# Fitting a minibinder to an Aquisalimonas acetyltransferase

Our target is a predicted GNAT-superfamily acetyltransferase from Aquisalimonas. Its site combines strands, helices and neighbouring loops, and our binder is a 91-residue miniprotein.

Target sequence: MSNSDTASIRPALPDDAPRLVALQAAYLLGEGGQGQADSASGFLVSGYDEDRYRHFAAVADHFYVGEEDGRVIAFVLAMNSERIAEATPGHQVNHWLLEQYPRPFTLISQVCVAPEAASGGWGRELYNVVRQLAAGRPQFAAIVLDPPNEPSVRFHERVGFHKAFETVGHDGRPRGIWARDLPGCPQS

Starting binder: MRIPIRQLADFAAEIPDDLPPEEKAERIIRYVRENAEPDPAAGGDADRLSIDLPPTDEYAGDPVFQAKFARLFALLQELMRRDPDFAALYR

In silico complex, binder last:
Amino acid sequence: MSNSDTASIRPALPDDAPRLVALQAAYLLGEGGQGQADSASGFLVSGYDEDRYRHFAAVADHFYVGEEDGRVIAFVLAMNSERIAEATPGHQVNHWLLEQYPRPFTLISQVCVAPEAASGGWGRELYNVVRQLAAGRPQFAAIVLDPPNEPSVRFHERVGFHKAFETVGHDGRPRGIWARDLPGCPQS
Amino acid sequence: MRIPIRQLADFAAEIPDDLPPEEKAERIIRYVRENAEPDPAAGGDADRLSIDLPPTDEYAGDPVFQAKFARLFALLQELMRRDPDFAALYR
Repeated sequence: MSNSDTASIRPALPDDAPRLVALQAAYLLGEGGQGQADSASGFLVSGYDEDRYRHFAAVADHFYVGEEDGRVIAFVLAMNSERIAEATPGHQVNHWLLEQYPRPFTLISQVCVAPEAASGGWGRELYNVVRQLAAGRPQFAAIVLDPPNEPSVRFHERVGFHKAFETVGHDGRPRGIWARDLPGCPQS
Repeated sequence: MRIPIRQLADFAAEIPDDLPPEEKAERIIRYVRENAEPDPAAGGDADRLSIDLPPTDEYAGDPVFQAKFARLFALLQELMRRDPDFAALYR
């Protein structure tokens, strides 16, 4: 007797990359993406190709997939601050954060949940795995502010993040930096 | 194959850290094959491994399990990257 409430989770593999490209495609802004309400990711202003996901599967600090019935239906990608400069050279928001907040920390780059599974709590579970594996590091996520990404904001606040900083991305769009597990200091 | 994450984490915690990765992989693979339940949802791939994660509130506030969980996932990630036989459990 199968239990449909049982989550299955594992590290990502390079061969997951085509499926991860397909998952992110539902959320890319300007690619016909729609119906992103209550999605953990909301929408994405940019994404990665298959080669980048294969690379991350080999080297990223945190790259985990959720499965149902052997099928990948969700993922989270995050990096520890020690790797961010090397892994994302020239990424304006990431490098701004490295200058603004002392290491160590974890930066969550993407979370995507298949639209057919969006109400199943996968974003929360994957973020819980990242939280436990961050080993006491505060966690950050950058969320585009214009256009407003309300589903992503609601999700992050629901799982314990609060807005800590604002900056501007390479595309001129403002970004909010949401954080959780900061060490006892007020942030605003 | 299906195995609860607590059961696998408890076993992995008993694996000495200083063993070579290939020996750690062999122990995990053997344990899973001997102890995991058949997974009727595997769709004909009886060897594919699913690790069942309980609801978060069942292990929140449990630092012993949290440490074992962290150790297990670090080990799984290492083995998936380095051991083709282990990676094959996930296709």

Every structure and binding effect here is computed, not measured.

At the outset, the binder's fourth helix lies across target I9, P11, V129 and L133, while binder L53 pairs its backbone with that of target A7. Each candidate is built from the baseline, the best design so far, and compared with it.

## 1. A70S

How would you characterise binding after A70S? It is predicted to be greatly impaired.

Binder A70, in the fourth helix, just grazes target L133. With serine, no reliable complex emerges, perhaps because a hydroxyl is poorly suited to a hydrophobic neighbour. The baseline stays.

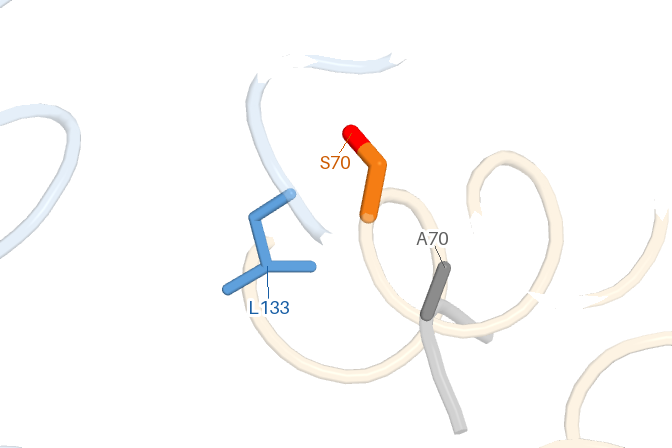
A70S beside target L133, with the old side chain gray, the new one orange and target residues blue. Only one of the repeated predictions is pictured each time, with dashes for its possible hydrogen bonds; the discussion ignores those that don't recur across predictions.

## 2. A70V

Could you say whether the binder attaches better after A70V? Yes, far better, by prediction.

Valine rests against target L133, suggesting that it fills space alanine leaves empty. The backbone of binder T56 gains a hydrogen bond to target E125, while binder Q77 loses its packing against target P11. This becomes the baseline.

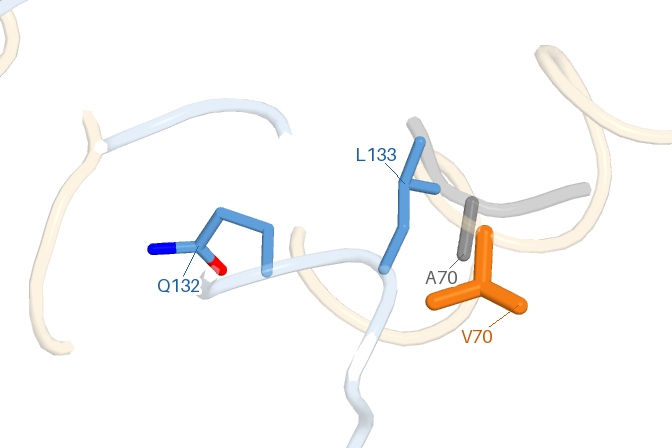
A70V with target Q132 and L133.

## 3. F69Y and L76Q

Do F69Y and L76Q make a better binder? No, the prediction is a far worse one.

In the fourth helix, binder F69 covers target V129, Q132 and L133, and binder L76 meets target P11. The candidate cannot be placed with confidence and is dropped. Added polarity at largely greasy contacts may be responsible, through either mutation or both.

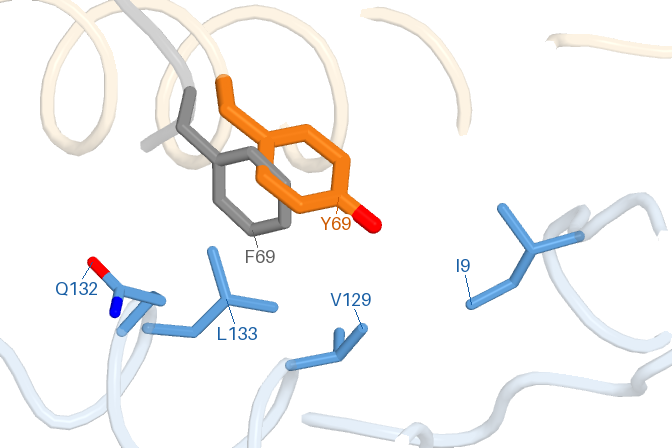
F69Y laid onto the earlier pose, with target I9, V129, Q132 and L133.

## 4. R2H and Q66L

How do R2H and Q66L affect the thermodynamic favourability of binding? It is computed to fall sharply.

Binder R2, in the first strand, only brushes target D5, as fourth-helix Q66 does target Q132. Such faint contacts do not explain why the candidate lacks a dependable pose. Neither mutation is kept.

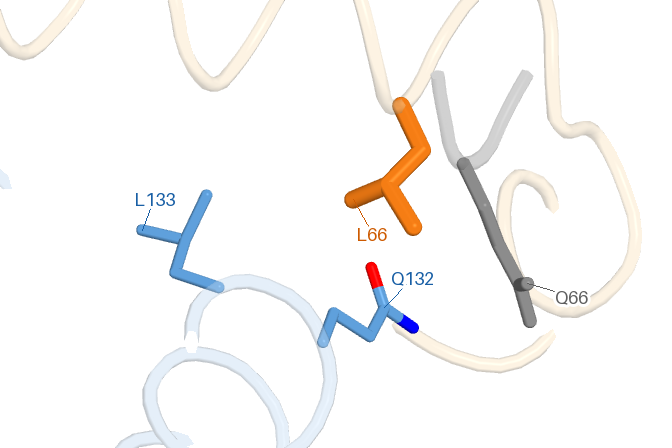
Q66L near target Q132 and L133.

## 5. Y59L

What is the binding outcome of Y59L? Predicted binding is severely impaired.

Binder Y59, in the third helix, scarcely reaches target E125 in this baseline, yet leucine leaves the binder's placement uncertain. The contacts offer no clear reason, and the baseline stands.

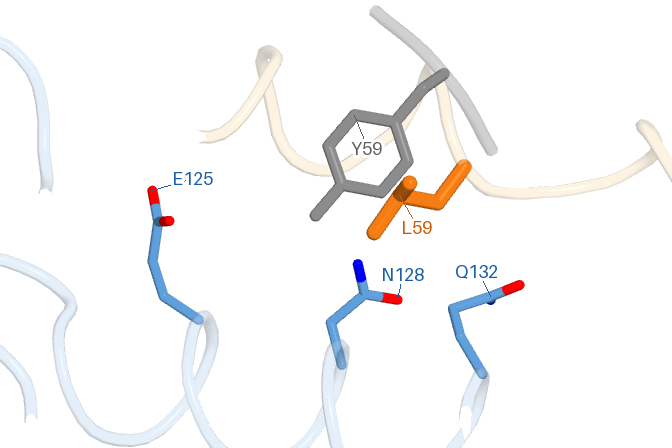
Y59L with target E125, N128 and Q132.

## 6. A60E and F73L

Would you expect better attachment after A60E and F73L? Yes, modelled attachment improves.

Binder position 60, in the third helix, has no lasting target contact before or after. In the fourth helix, L73 gives up phenylalanine's packing on target I9 and V129, keeps target Y64 and L133, and hydrogen-bonds through its backbone to that tyrosine. Binder Q77 regains target P11 and bonds to the backbone of target F63, though some contacts elsewhere are lost.

A smaller side chain may let the helix settle differently, but neither mutation is tested alone. Both enter the baseline.

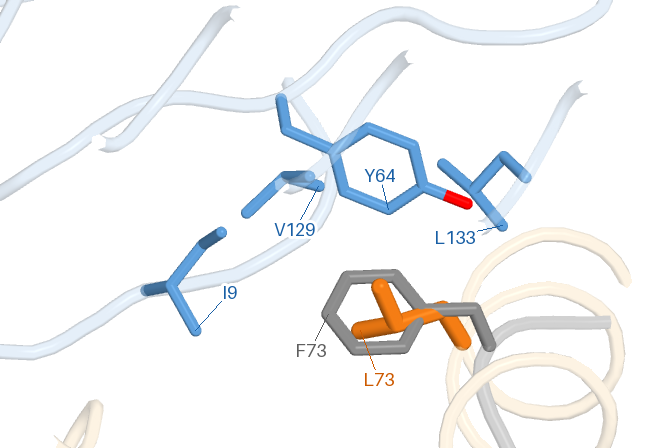
F73L among target I9, Y64, V129 and L133.

## 7. I51F and Y90F

Is this a better binder with I51F and Y90F? No, it is predicted to be worse.

Binder I51, in the second strand, pairs backbone to backbone with target I9. Phenylalanine loses that bond and leans on target S8. Binder position 90, in the fifth helix, lies against target R10 with either ring. Disturbed strand pairing is a plausible but unproven cause, and both mutations are dropped.

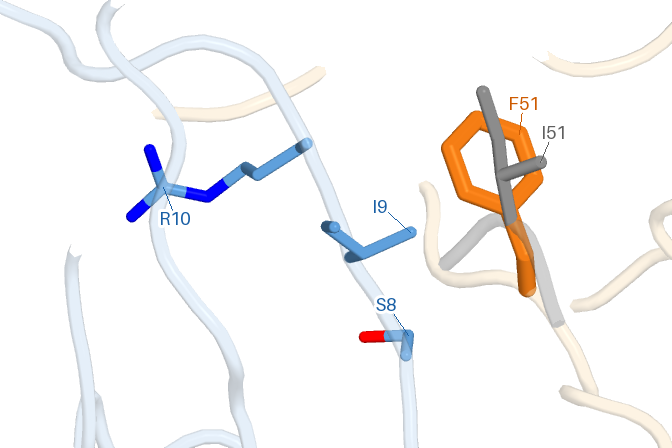
I51F beside target S8, I9 and R10.

## 8. L53Y and R81Y

What happens to the favourability of binding with L53Y and R81Y? It drops steeply in the prediction.

The binder's loop residue L53 bonds to target A7 and nestles against target I9. Binder R81, in the fourth helix, hydrogen-bonds to the backbone of target F56, A57, A58 and A60. No trustworthy arrangement remains with the tyrosines: one might crowd the loop, and the other cannot reproduce arginine's spread of donors. The baseline holds.

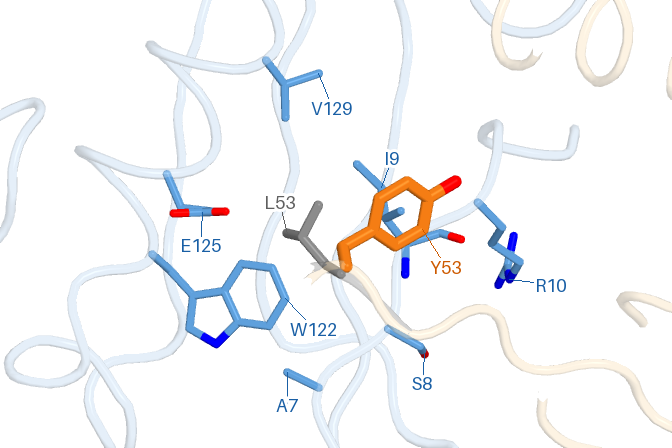
L53Y laid onto the earlier pose, with target residues including A7, I9 and W122.

## 9. K24E and Q77F

How would you describe binding with K24E and Q77F? It is computed to be much weaker.

Binder K24, in the second helix, has no persistent target partner. Binder Q77 bonds to the backbone of target A60, D61 and F63, which a phenylalanine side chain cannot do. That may explain why no convincing complex appears, although the charge reversal could contribute. Neither is retained.

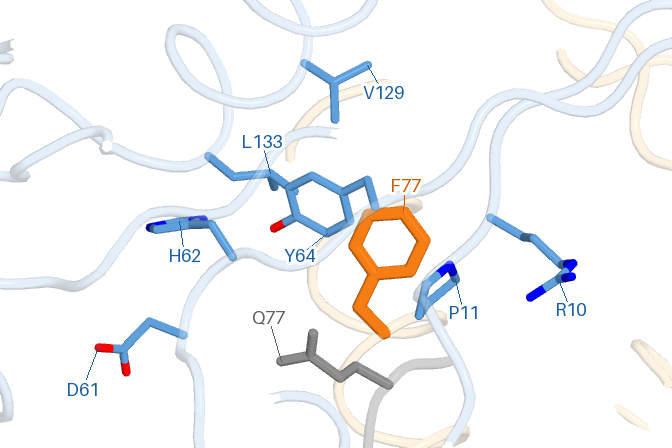
Q77F with target residues including P11, D61, H62 and Y64.

## 10. Y59W

Could you say whether Y59W helps the binder attach? No, it is expected to attach about as before.

Binder Y59 now rests on target N128, and tryptophan extends that contact to target V129 and Q132. Touching more surface brings no clear advantage here, so the baseline is unchanged.

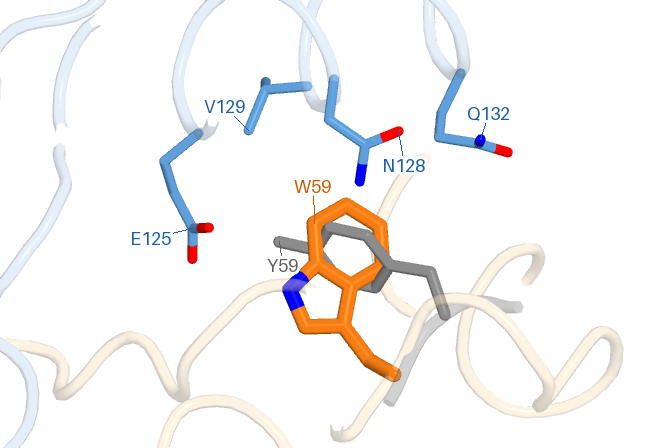
Y59W with target E125, N128, V129 and Q132.

## 11. D52L and Y59L

Do D52L and Y59L make a better binder? Yes, they are predicted to.

Binder position 52, in the second strand, skims target A7 and S8 before and after. Binder position 59 trades target N128 for Q132. Y59L alone fares badly in candidate 5, so removing the aspartate's charge may help, but the baseline has also changed since then. The contacts do not settle the cause. Both mutations are carried forward.

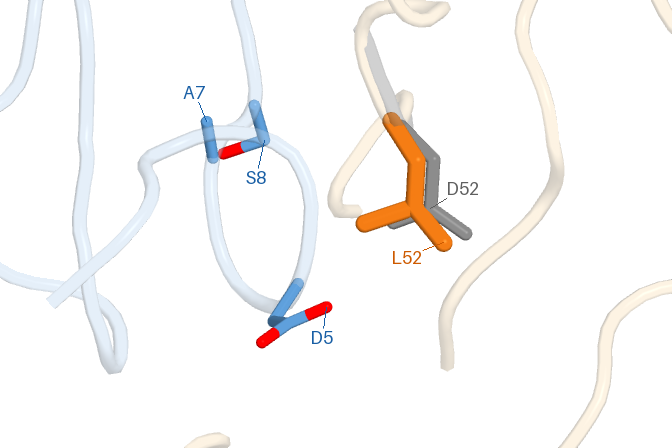
D52L near target D5, A7 and S8.

## 12. L53K and Q77K

How does the favourability of binding respond to L53K and Q77K? It is modelled to go far down.

Binder K53 gains a salt bridge to target E125 but gives up packing on target I9. Binder K77 bonds to the target backbone at A60 instead of D61 and F63, and binder R81 loses its bonds to target A57 and A58. The new charge pair apparently cannot repay these losses, and the candidate is discarded.

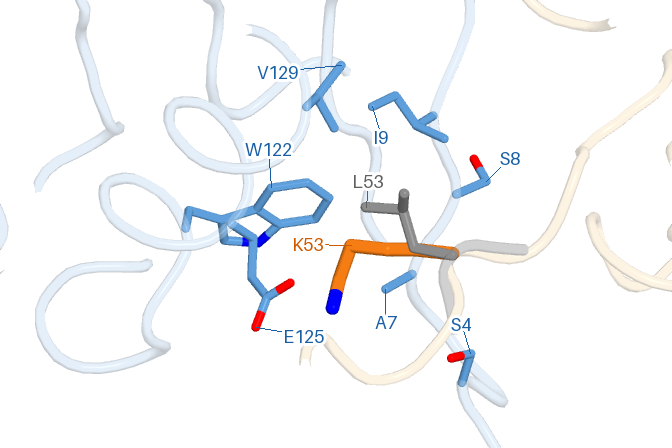
L53K with target residues including A7, I9, W122 and E125.

## 13. S50L and R81E

What binding outcome follows S50L and R81E? The prediction is a large impairment.

Binder E81 holds no stable target contact, plausibly because glutamate cannot donate hydrogen bonds to backbone carbonyls. The binder adopts a different pose, and its second-strand position 50 goes from grazing target S8 to lying against target E166. The mutations' effects cannot be separated, and neither is kept.

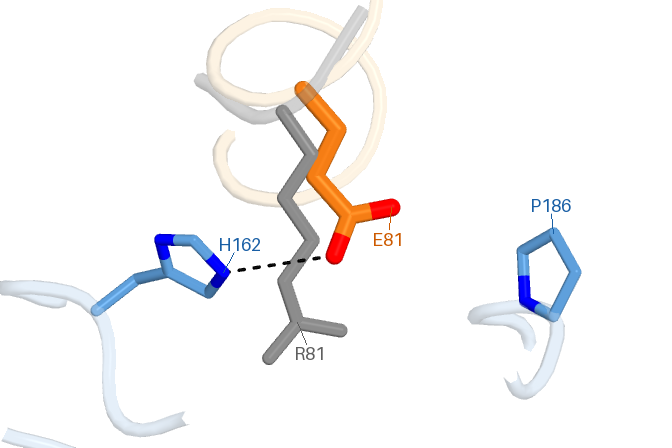
R81E with the old binder laid onto the new pose, showing target H162 and P186.

## 14. L53Q and L59R

Does the binder attach better after L53Q and L59R? No, predicted attachment is about the same.

The pose shifts, and binder Q53 bonds to the backbone of target I9. Binder R59 and E60 form salt bridges with target E125 and R124, respectively. Meanwhile, binder I51 loses its pairing with target I9, and binder R48 its bridge to target E67. Gains and losses seem to cancel, and the baseline remains.

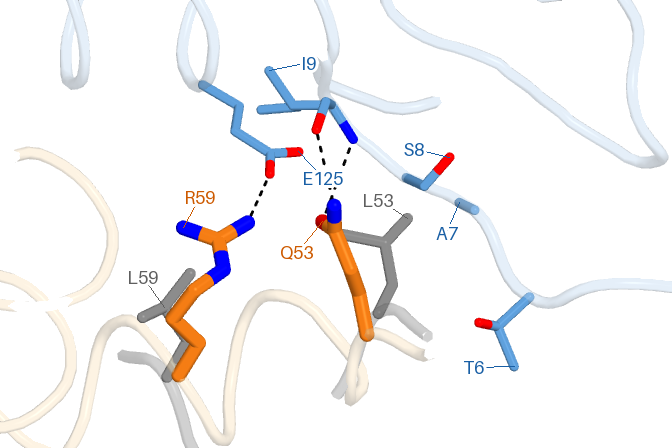
L53Q and L59R with the old binder laid onto the new pose, showing target T6, A7, S8, I9 and E125.

## 15. Q66L and R81L

Do Q66L and R81L give us a better binder? No, a far worse one, as computed.

Binder position 66 lies against target Q132 either way. Binder L81 loses arginine's hydrogen bonds and hardly reaches target A57 and A58. That loss is the likelier cause, though Q66L also appears in the poorly performing candidate 4. The baseline stays.

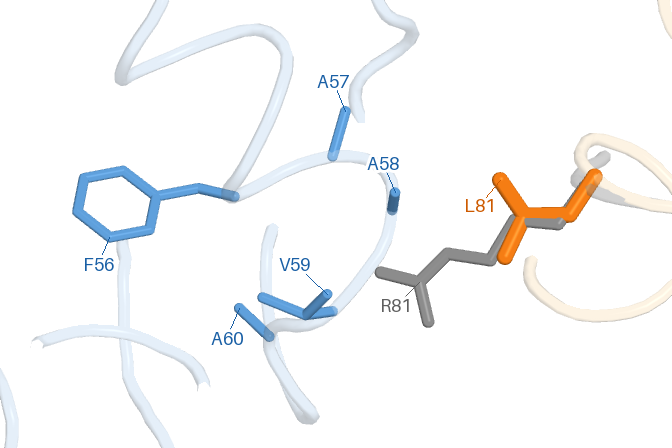
R81L beside target F56, A57, A58, V59 and A60.

## The resulting design and the target's preferences

The best design is candidate 11, carrying D52L, Y59L, A60E, A70V and F73L. It has a confidently modelled interface and is predicted to bind far better than the start.

Final binder: MRIPIRQLADFAAEIPDDLPPEEKAERIIRYVRENAEPDPAAGGDADRLSILLPPTDELEGDPVFQAKFVRLLALLQELMRRDPDFAALYR

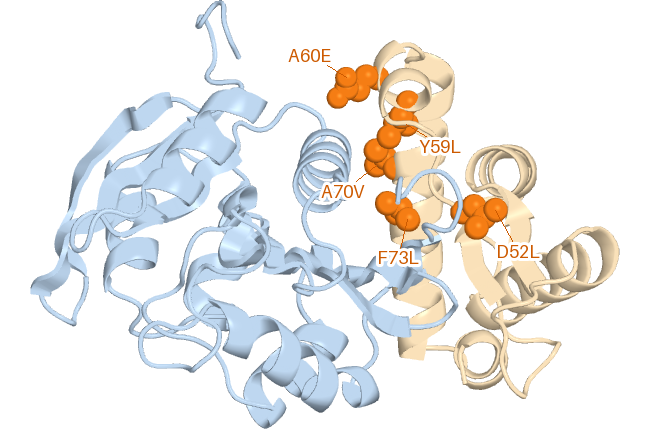
The whole final complex, with the target pale blue, the binder pale orange and side chains that differ from the start as orange spheres.

So what does this target want? The predictions favour a hydrophobic face on the binder's fourth helix: F69, V70 and L73 over the patch formed by target Y64, V129, Q132 and L133, with binder L76 and M80 around target P11. Valine at position 70 is the only gain isolated to a single mutation.

Alongside that face, they favour binder Q77 and R81, whose polar side chains bond to the target's backbone. Every candidate replacing either fares far worse, although each carries a second mutation. Binder I51 and L53 supply backbone pairing with target I9 and A7, while binder position 59 accepts several side chains, depending on context.

The predictions argue against polar substitutions on the hydrophobic face and, with the caution due to paired mutations, against aromatic rings at binder positions 51 and 53. They show no advantage in gaining salt bridges at the expense of established packing and backbone bonds.